# Reshaping a minibinder for a Neisseriaceae peptidase-domain protein

Target, a peptidase S24/S26A/S26B/S26C domain-containing protein from Neisseriaceae: MKSFAERLTFLWNDAKPTQIAKDLNLSISGVLRIIEKDTIPKADTLILIKKLKNCDWEWLMTGEGEPFPNSTDKPIFWKKPTDTKGNVIDIEEFVFIPYYDIQASAGSGLWANDEKQKNSLAFRRDWLGTFVSRNFEQLSVISVKGDSMSGVLEDRDTILIDHTQTQPQDGLFALRIGSDVFVKRVQRFPNSLFIKSANPEYEPFEINLSEETDESIAIIGKVVWLGRRI

Starting binder, 87 residues: RRDPENAKEIFDGELDAESLPKFVIKAMVLVLRATARGLSLELSVREEGGRRYAEIRFLDSDDPPLVVRSDADLDRARAAVAEALAQ

Backbone model:
């Protein structure tokens, strides 16, 4: 970037002059003069640019050096990522699976409206594709809550849900019944599903596939991986 | 040193960045940094014989302005500002 105007527009990610004018408390014509004629604005404006973008003034004014040479708030990605022993890693060898703060309760379900993503878990791409699923965009991470699956899944277990596996079959599934989400064992029979908890304190129930019902029941996905702290 | 008006206007309105000597632009950076650290400074861009230069004035002093016509003048201005910040 060879001009003040180019460095200014870089700091705003090439935003329209109207946005720059709003942020700097300038008229649109004032911003256009800076951009089109490469004029240096008043000191008050330069101070405001520094407050808003925390860029280096030497870089802003001269183009020399780096825009953010001393920022400790930079994303870790502009430094080479390392493992805990300092070995450089290639971040592209990993996939980040979204984590949803969904709490399954003991047979009664508590949530559904808390399906908002909170963070992500990182897995090696080749490992996840070999042992779990190659369709990474159809995976979700959730935490188990409660004891309805105790003996198989424990409270605070971390599980991966494969959303491509929604056909009723034998296995552990995340189910939506009404507005609630449950993790249960499903057993398929020719005309029904038998839904049970691993904990015998919880009563099983049956869904008749050959009859219409007023209940809203959907298979969200199959449990395909478990992580547990000991 | 407190200064309720620590901002400085560049004299004579619009300044074409490409027409300014590099040492003038670096004097502006010096004044901006010093003002952010609490000094009361004024910078003027002046012209003599078709050449632009900077003058830096300490507003709390009757001392004559620092005249910046070269990189050597800029280094002297940096030293004077550093001394003022140390007080």
């Amino acid at each position: 970037m060879k001009s003040f105007a180019e460095r200014l527009t870089f700091l705003w990610n090439d935003a329209k002059p109207t946005q720059i004018a709003k942020d700097l408390n300038l008229s649109i014509s004032g911003v256009l003069r800076i951009i089109e004629k490469d004029t240096i604005p008043k000191a008050d404006t330069l101070i405001l640019i520094k407050k808003l973008k925390n860029c280096d003034w030497e870089w802003l004014m001269t183009g020399e050096g780096e825009p953010f040479p001393n920022s400790t708030d930079k994303p870790i990605f502009w430094k080479k990522p390392t493992d805990t022993k300092g070995n450089v890693i290639d971040i592209e060898e990993f996939v980040f699976i979204p984590y949803y703060d969904i709490q399954a309760s003991a047979g009664s379900g508590l949530w559904a409206n808390d399906e908002k993503q909170k963070n992500s878990l990182a897995f090696r791409r080749d490992w996840l594709g070999t042992f779990v699923s190659r369709n990474f965009e159809q995976l979700s991470v959730i935490s188990v809550k409660g004891d309805s699956m105790s003996g198989v899944l424990e409270d605070r277990d971390t599980i991966l849900i494969d959303h491509t596996q929604t056909q009723p079959q034998d296995g552990l599934f995340a189910l939506r019944i009404g507005s609630d989400v449950f993790v249960k064992r499903v057993q398929r029979f020719p005309n029904s599903l038998f839904i049970k908890s691993a904990n015998p304190e919880y009563e099983p129930f049956e869904i008749n596939l050959s009859e219409e019902t007023d209940e809203s029941i959907a298979i969200i996905g199959k449990v395909v991986w478990l992580g547990r702290r000991i | 040193r407190r200064d309720p008006e620590n901002a400085k206007e560049i004299f004579d309105g619009e300044l074409d960045a490409e027409s300014l000597p590099k040492f003038v632009i670096k004097a502006m950076v010096l004044v901006l940094r010093a003002t952010a650290r609490g000094l009361s400074l004024e910078l003027s861009v002046r012209e003599e014989g078709g050449r632009r230069y900077a003058e830096i004035r300490f507003l709390d002093s009757d001392d004559p302005p620092l005249v910046v016509r070269s990189d050597a003048d800029l280094d002297r201005a940096r030293a004077a500002v550093a001394e003022a910040l140390a007080q």

The target site combines a loop around Asp38 and Ile40 with a hydrophobic surface formed by Ala43, Leu46, Trp57 and Met61, edged by Asp56, Glu58 and Glu64. A binder loop pairs with the target loop, and the binder's first helix covers the hydrophobic surface.

All structures and binding effects here are computed predictions, not laboratory measurements. Each mutant is built on and compared with the template, the best design so far.

## Ala36Glu

Problem: Ala36, in the binder's first helix, rests against target Trp57. What does glutamate do here?

Solution: It is expected to enhance affinity, and the mutant becomes the template. Glu36 still touches target Trp57, now also hydrogen bonds to it, and forms a salt bridge with Lys50. Reaching these polar partners probably explains the gain.

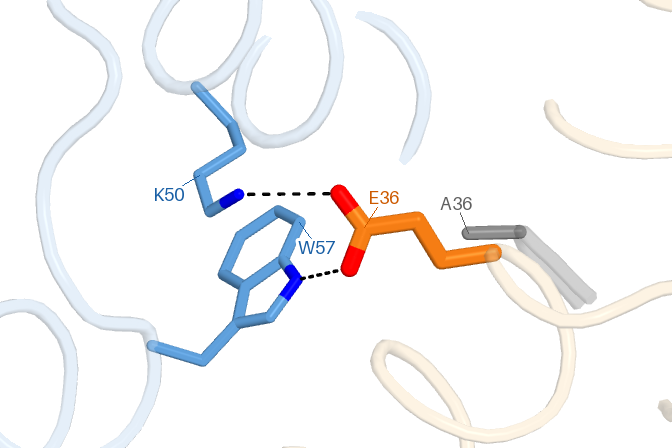
Ala36Glu beside target Lys50 and Trp57, with the old side chain gray, the new one orange and target residues blue. These views use one predicted model apiece and draw its polar contacts as dashes; some don't hold up in repeat predictions, and the text doesn't count them.

## Ala17His

Problem: Binder loop residue Ala17 touches target Ile40 and shares a backbone hydrogen bond with Asp38. How does histidine compare?

Solution: Predicted affinity is about the same, so the template stays. His17 keeps both contacts and adds packing and another hydrogen bond to target Asp38, perhaps only replacing bonds to water.

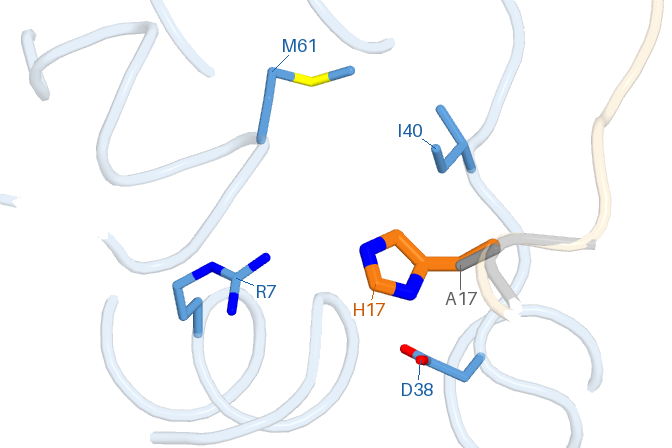
Ala17His with target Arg7, Asp38, Ile40 and Met61.

## Ala17Arg/Ile25Phe

Problem: Binder Ala17 meets target Asp38 and Ile40, while Ile25, in the binder's first helix, lies against target Met61. What if both grow?

Solution: The pair is expected to reduce affinity and is dropped. Arg17 loses the backbone bond and only grazes target Asp38, and Phe25 trades target Met61 for Ile40. Binder Arg33 loses a salt bridge to target Glu58. Either bulky newcomer could be responsible.

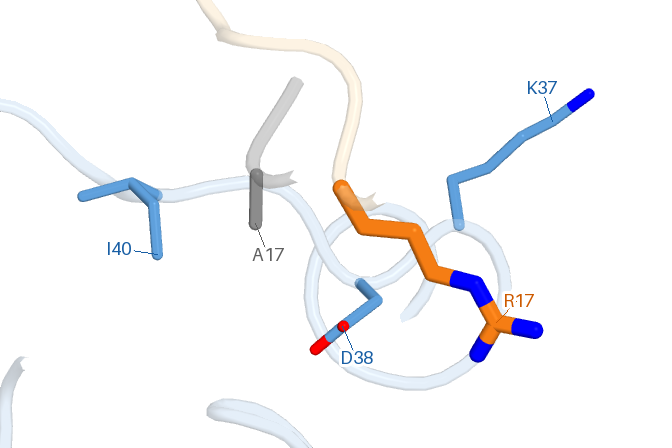
Ala17Arg with target Lys37, Asp38 and Ile40.

## Leu15Tyr

Problem: Binder loop residue Leu15 hydrogen bonds to target Ile40, backbone to backbone. Does a swap to tyrosine matter?

Solution: It is expected to enhance affinity greatly, giving a new template. The backbone bond persists, while binder Ala7 gains contact with target Asp44, and binder Glu14 with target Pro41 and Lys42. Tyrosine may settle the loop, but its own contacts do not explain the gain.

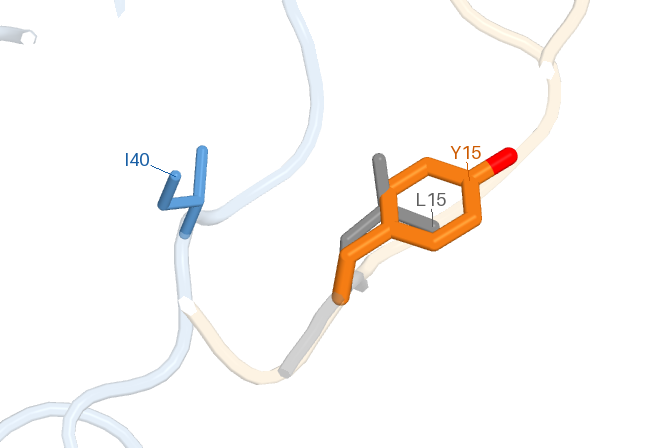
Leu15Tyr with target Ile40.

## Ala7Tyr/Ala17Lys

Problem: Binder loop residue Ala7 touches target Asp44 and Ile47, and Ala17 holds target Asp38 and Ile40. What follows from replacing both alanines?

Solution: A large reduction in affinity is expected, and the template stands. Tyr7 retains only target Ile47. Lys17 loses both contacts and approaches target Arg7. Charge repulsion and the missing backbone bond are plausible causes, though neither swap is tested alone.

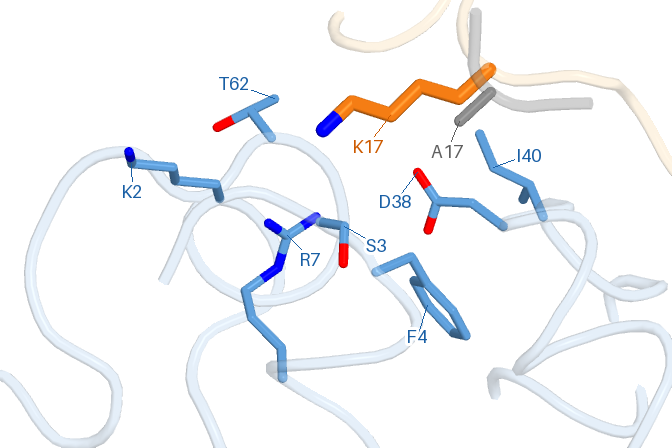
Ala17Lys with target Lys2, Phe4, Arg7, Asp38 and Ile40 among its surroundings.

## Lys8Arg

Problem: Lys8, on the binder's first strand, leans on target Asp44. Is arginine any different?

Solution: Expected affinity hardly moves, and Lys8 stays. Arg8 has no lasting target contact, and binder Ala7 leaves target Ile47, suggesting that these contacts contribute little.

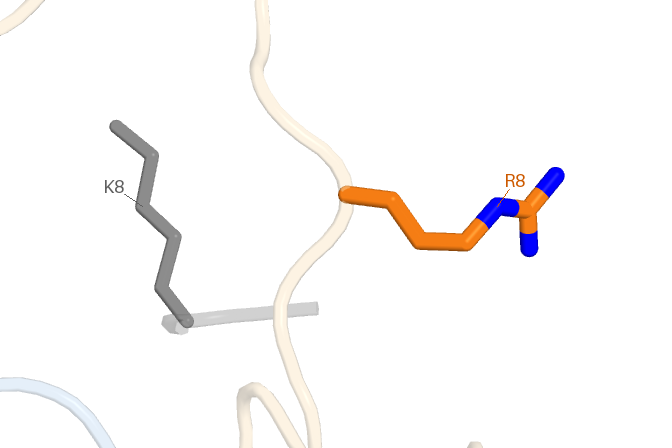
Lys8Arg, with the old binder overlaid on the new pose and no target residue near enough to draw.

## Lys22Asp/Ala80Val

Problem: Lys22, in the binder's first helix, touches target Thr62, while Ala80, in its second, has no regular target partner. What do these swaps do?

Solution: They leave predicted affinity about level and are not kept. Neither new residue engages the target steadily. Binder Lys26 loses target Thr62, while binder Asp16 gains a possibly compensating hydrogen bond to target Thr39.

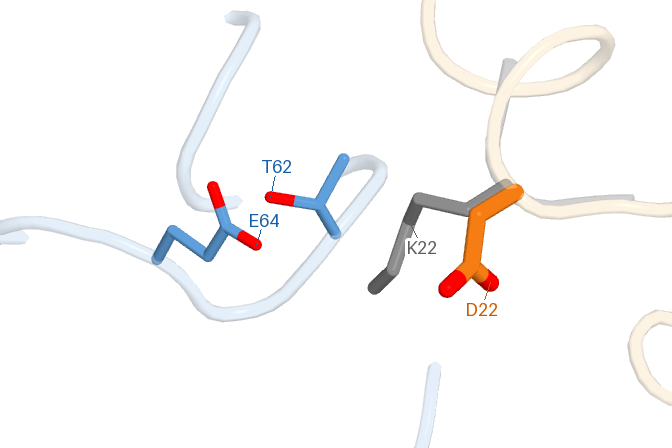
Lys22Asp, from the double mutant, with target Thr62 and Glu64.

## Lys22Asp

Problem: What happens when binder Lys22, next to target Thr62, reverses its charge alone?

Solution: Again, no real change in affinity is expected, and the template remains. The same contacts come and go, so Ala80Val appears to have been a bystander.

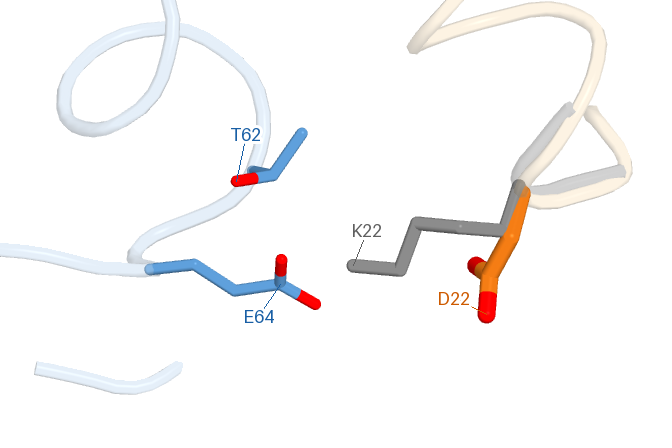
Lys22Asp with target Thr62 and Glu64.

## Phe11Tyr

Problem: Phe11, on the binder's first strand, sits against target Ala43 and Leu46. What does adding a hydroxyl do?

Solution: Predicted affinity holds steady, and Phe11 is retained. Tyr11 keeps both partners, touches target Lys42 and hydrogen bonds to the Pro41 backbone. Binder Asp16 also bonds to target Thr39. Lost packing, of binder Lys8 on target Asp44 and binder Leu32 on target Ile47, may cancel these gains.

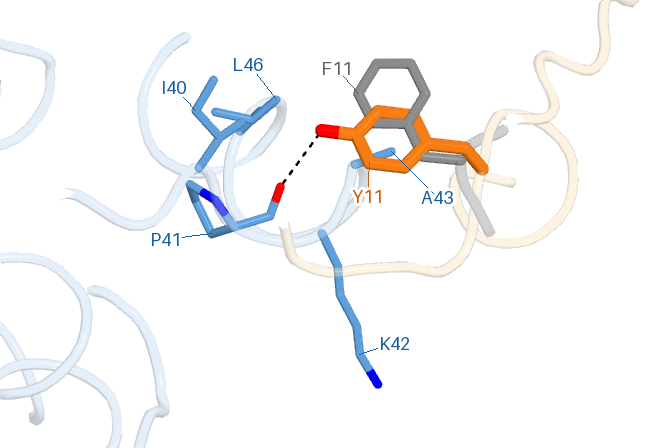
Phe11Tyr with target Ile40, Pro41, Lys42, Ala43 and Leu46.

## Ala17Leu/Arg33Pro

Problem: Binder Ala17 contacts target Asp38 and Ile40. Arg33, in the binder's first helix, forms salt bridges with target Asp56 and Glu58 and lies on Trp57. How do leucine and proline fare?

Solution: This mutant is expected to reduce affinity sharply and is discarded. Leu17 touches target Phe4 and Ile40 but lacks the backbone bond, and Pro33 keeps only target Trp57. Proline may also distort the helix, since it has no amide hydrogen, but the two effects cannot be separated.

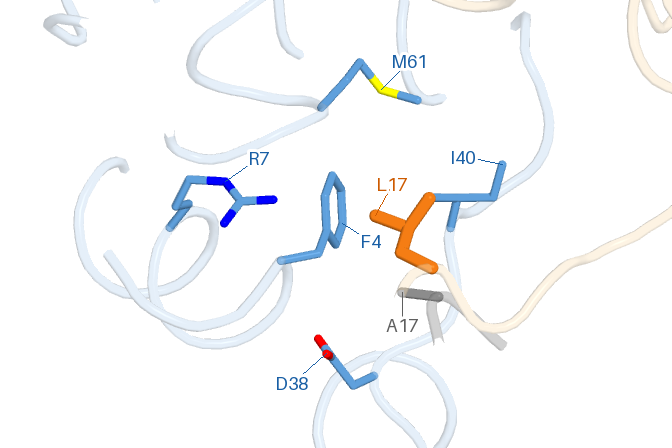
Ala17Leu with target Phe4, Arg7, Asp38, Ile40 and Met61.

## Phe11Gln/Lys26Asn

Problem: Binder Phe11 covers target Ala43 and Leu46. Lys26, in the binder's first helix, touches target Thr62 and pairs with Glu64. What if both become amides?

Solution: Expected affinity falls steeply, so the template is unchanged. Gln11 hydrogen bonds to the target backbone at Pro41 and Ala43 but gives up Leu46, while Asn26 merely brushes target Thr62. Losing the aromatic packing, the salt bridge or both probably outweighs the new bonds.

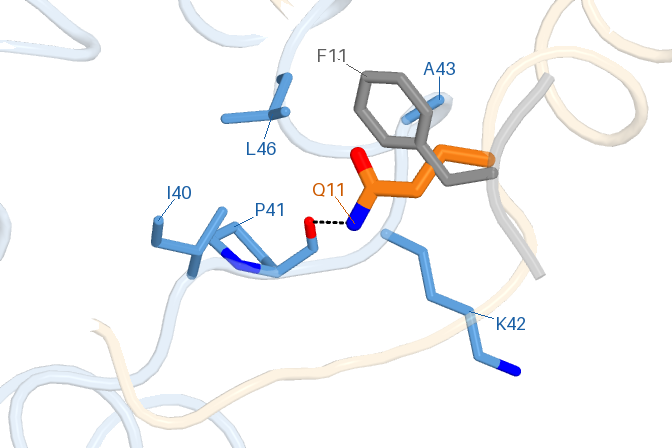
Phe11Gln with target Ile40, Pro41, Lys42, Ala43 and Leu46.

## Ala7Leu/Lys22Leu

Problem: Binder Ala7 meets target Asp44 and Ile47, and binder Lys22 meets target Thr62. What do two leucines bring?

Solution: Little changes in predicted affinity, and neither is adopted. Leu7 touches target Ile47 and Leu22 touches target Thr62. With no new partners, their hydrophobic surface seems to add little.

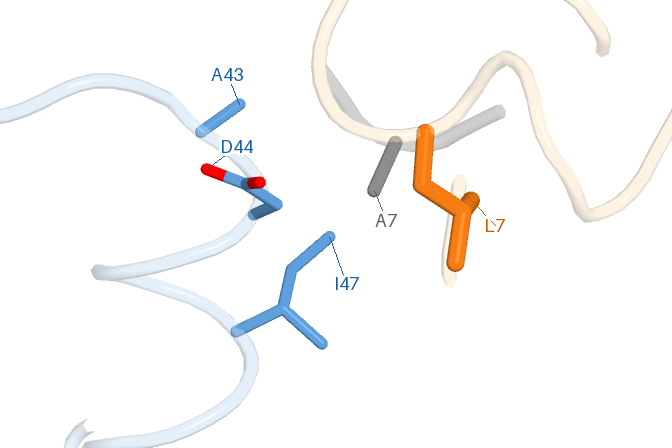
Ala7Leu with target Ala43, Asp44 and Ile47.

## Glu9Ala/Asp16Glu

Problem: Binder strand residue Glu9 has no persistent target contact, and loop residue Asp16 only skims target Lys37, Asp38 and Thr39. What comes of trimming one and lengthening the other?

Solution: Together they are expected to enhance affinity, and both enter the template. Glu16 rests against target Lys37, and Ala9 lightly touches target Ala43 and Ile47. Binder Phe11, Met28 and Leu32 gain target Lys42, Ile40 and Leu46 respectively, while binder Ala7 and Lys8 lose their packing. The binder may sit more snugly, though neither swap can be credited alone.

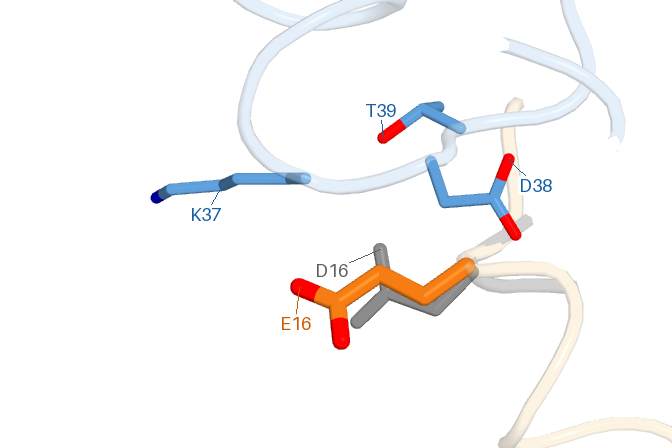
Asp16Glu with target Lys37, Asp38 and Thr39.

## Glu36Met

Problem: Binder Glu36 pairs with target Lys50 and hydrogen bonds to Trp57. How does a nonpolar side chain compare?

Solution: Similar affinity is expected, and Glu36 stays. Met36 nestles among target Ile47, Trp57, Pro75 and Phe77, and binder Arg33 gains a salt bridge to target Asp73. These contacts apparently offset the lost polar bonds.

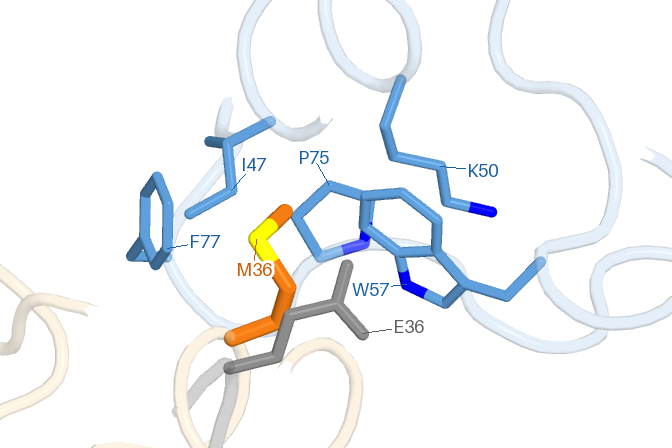
Glu36Met with target Ile47, Lys50, Trp57, Pro75 and Phe77.

## Glu14Ile/Arg33Tyr

Problem: Binder loop residue Glu14 forms a salt bridge with target Arg33 and touches Pro41 and Lys42. The binder's own Arg33 engages target Asp56, Trp57 and Glu58. What if both charges go?

Solution: Predicted affinity is roughly unchanged, and the template holds. Ile14 keeps target Lys42, Tyr33 lies against target Trp57 and Trp78, and binder Arg78 and Ala79 reach target Trp78 and Lys80. New packing may substitute for the salt bridges.

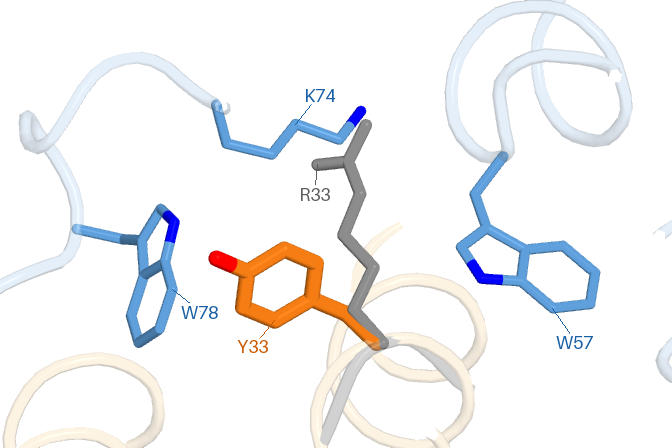
Arg33Tyr with target Trp57, Lys74 and Trp78, the old binder overlaid on the new pose.

## Ala17Val

Problem: Binder Ala17 bonds to the backbone of target Asp38 and touches Ile40. What does a branched side chain do?

Solution: No appreciable shift in affinity is expected, so alanine remains. Val17 keeps both contacts and adds packing on target Asp38. As with histidine, the intact backbone bond may explain the tolerance.

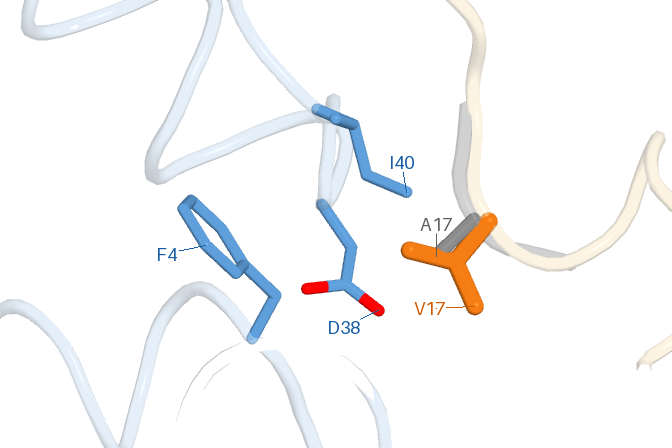
Ala17Val with target Phe4, Asp38 and Ile40.

## Ile25Tyr

Problem: Binder Ile25 now rests on target Ile40 and Met61. How does tyrosine fare there?

Solution: The swap is expected to reduce affinity and is set aside. Tyr25 makes only glancing contact with target Ile40, Met61 and Thr62, and binder Phe11, Glu14 and Glu16 each lose a packing partner. The ring probably fits poorly, consistent with the earlier mutant containing Phe25.

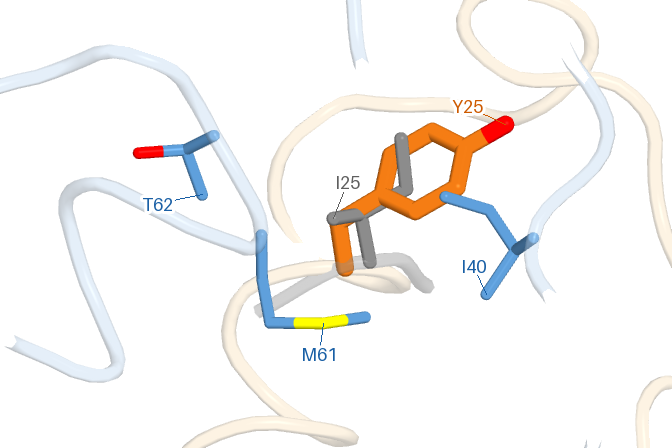
Ile25Tyr with target Ile40, Met61 and Thr62.

## What this target wants

The best design is Glu9Ala/Leu15Tyr/Asp16Glu/Ala36Glu, with a confidently modelled interface and predicted affinity far above the start.

Its sequence: RRDPENAKAIFDGEYEAESLPKFVIKAMVLVLRATERGLSLELSVREEGGRRYAEIRFLDSDDPPLVVRSDADLDRARAAVAEALAQ

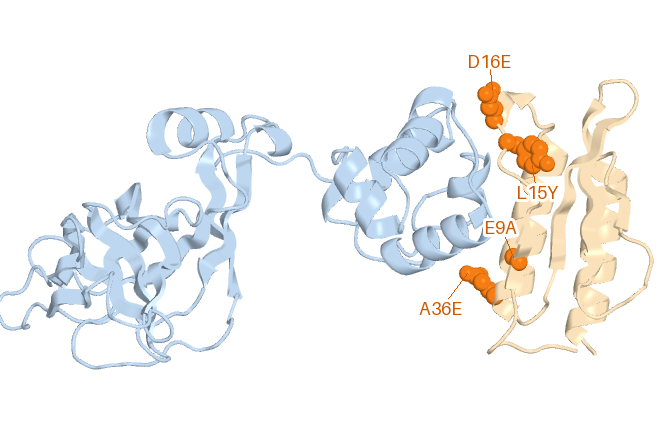
The final complex, with the target pale blue, the binder pale orange and side chains that differ from the start as orange spheres.

The predictions favor a binder loop whose backbone bonds to target Ile40 and Asp38, with tyrosine at binder position 15 and alanine, valine or histidine at 17. Binder Glu16 and Ala9 are favored as a pair, and an aromatic residue at 11 suits target Ala43 and Leu46.

On the binder helix, they favor nonpolar Ile25, Met28, Val29 and Leu32 over the patch around target Trp57 and Met61. Binder position 36 prefers a longer side chain than alanine, either glutamate or methionine. Binder Lys26 and Arg33 complement the target's acidic edge, although tyrosine at 33 is tolerated alongside Ile14, and position 22 is permissive.

The predictions argue against an aromatic ring at binder position 25. With less certainty, because they occur only in double mutants, they also disfavor arginine, lysine or leucine at 17, proline at 33, tyrosine at 7, and Phe11Gln combined with Lys26Asn.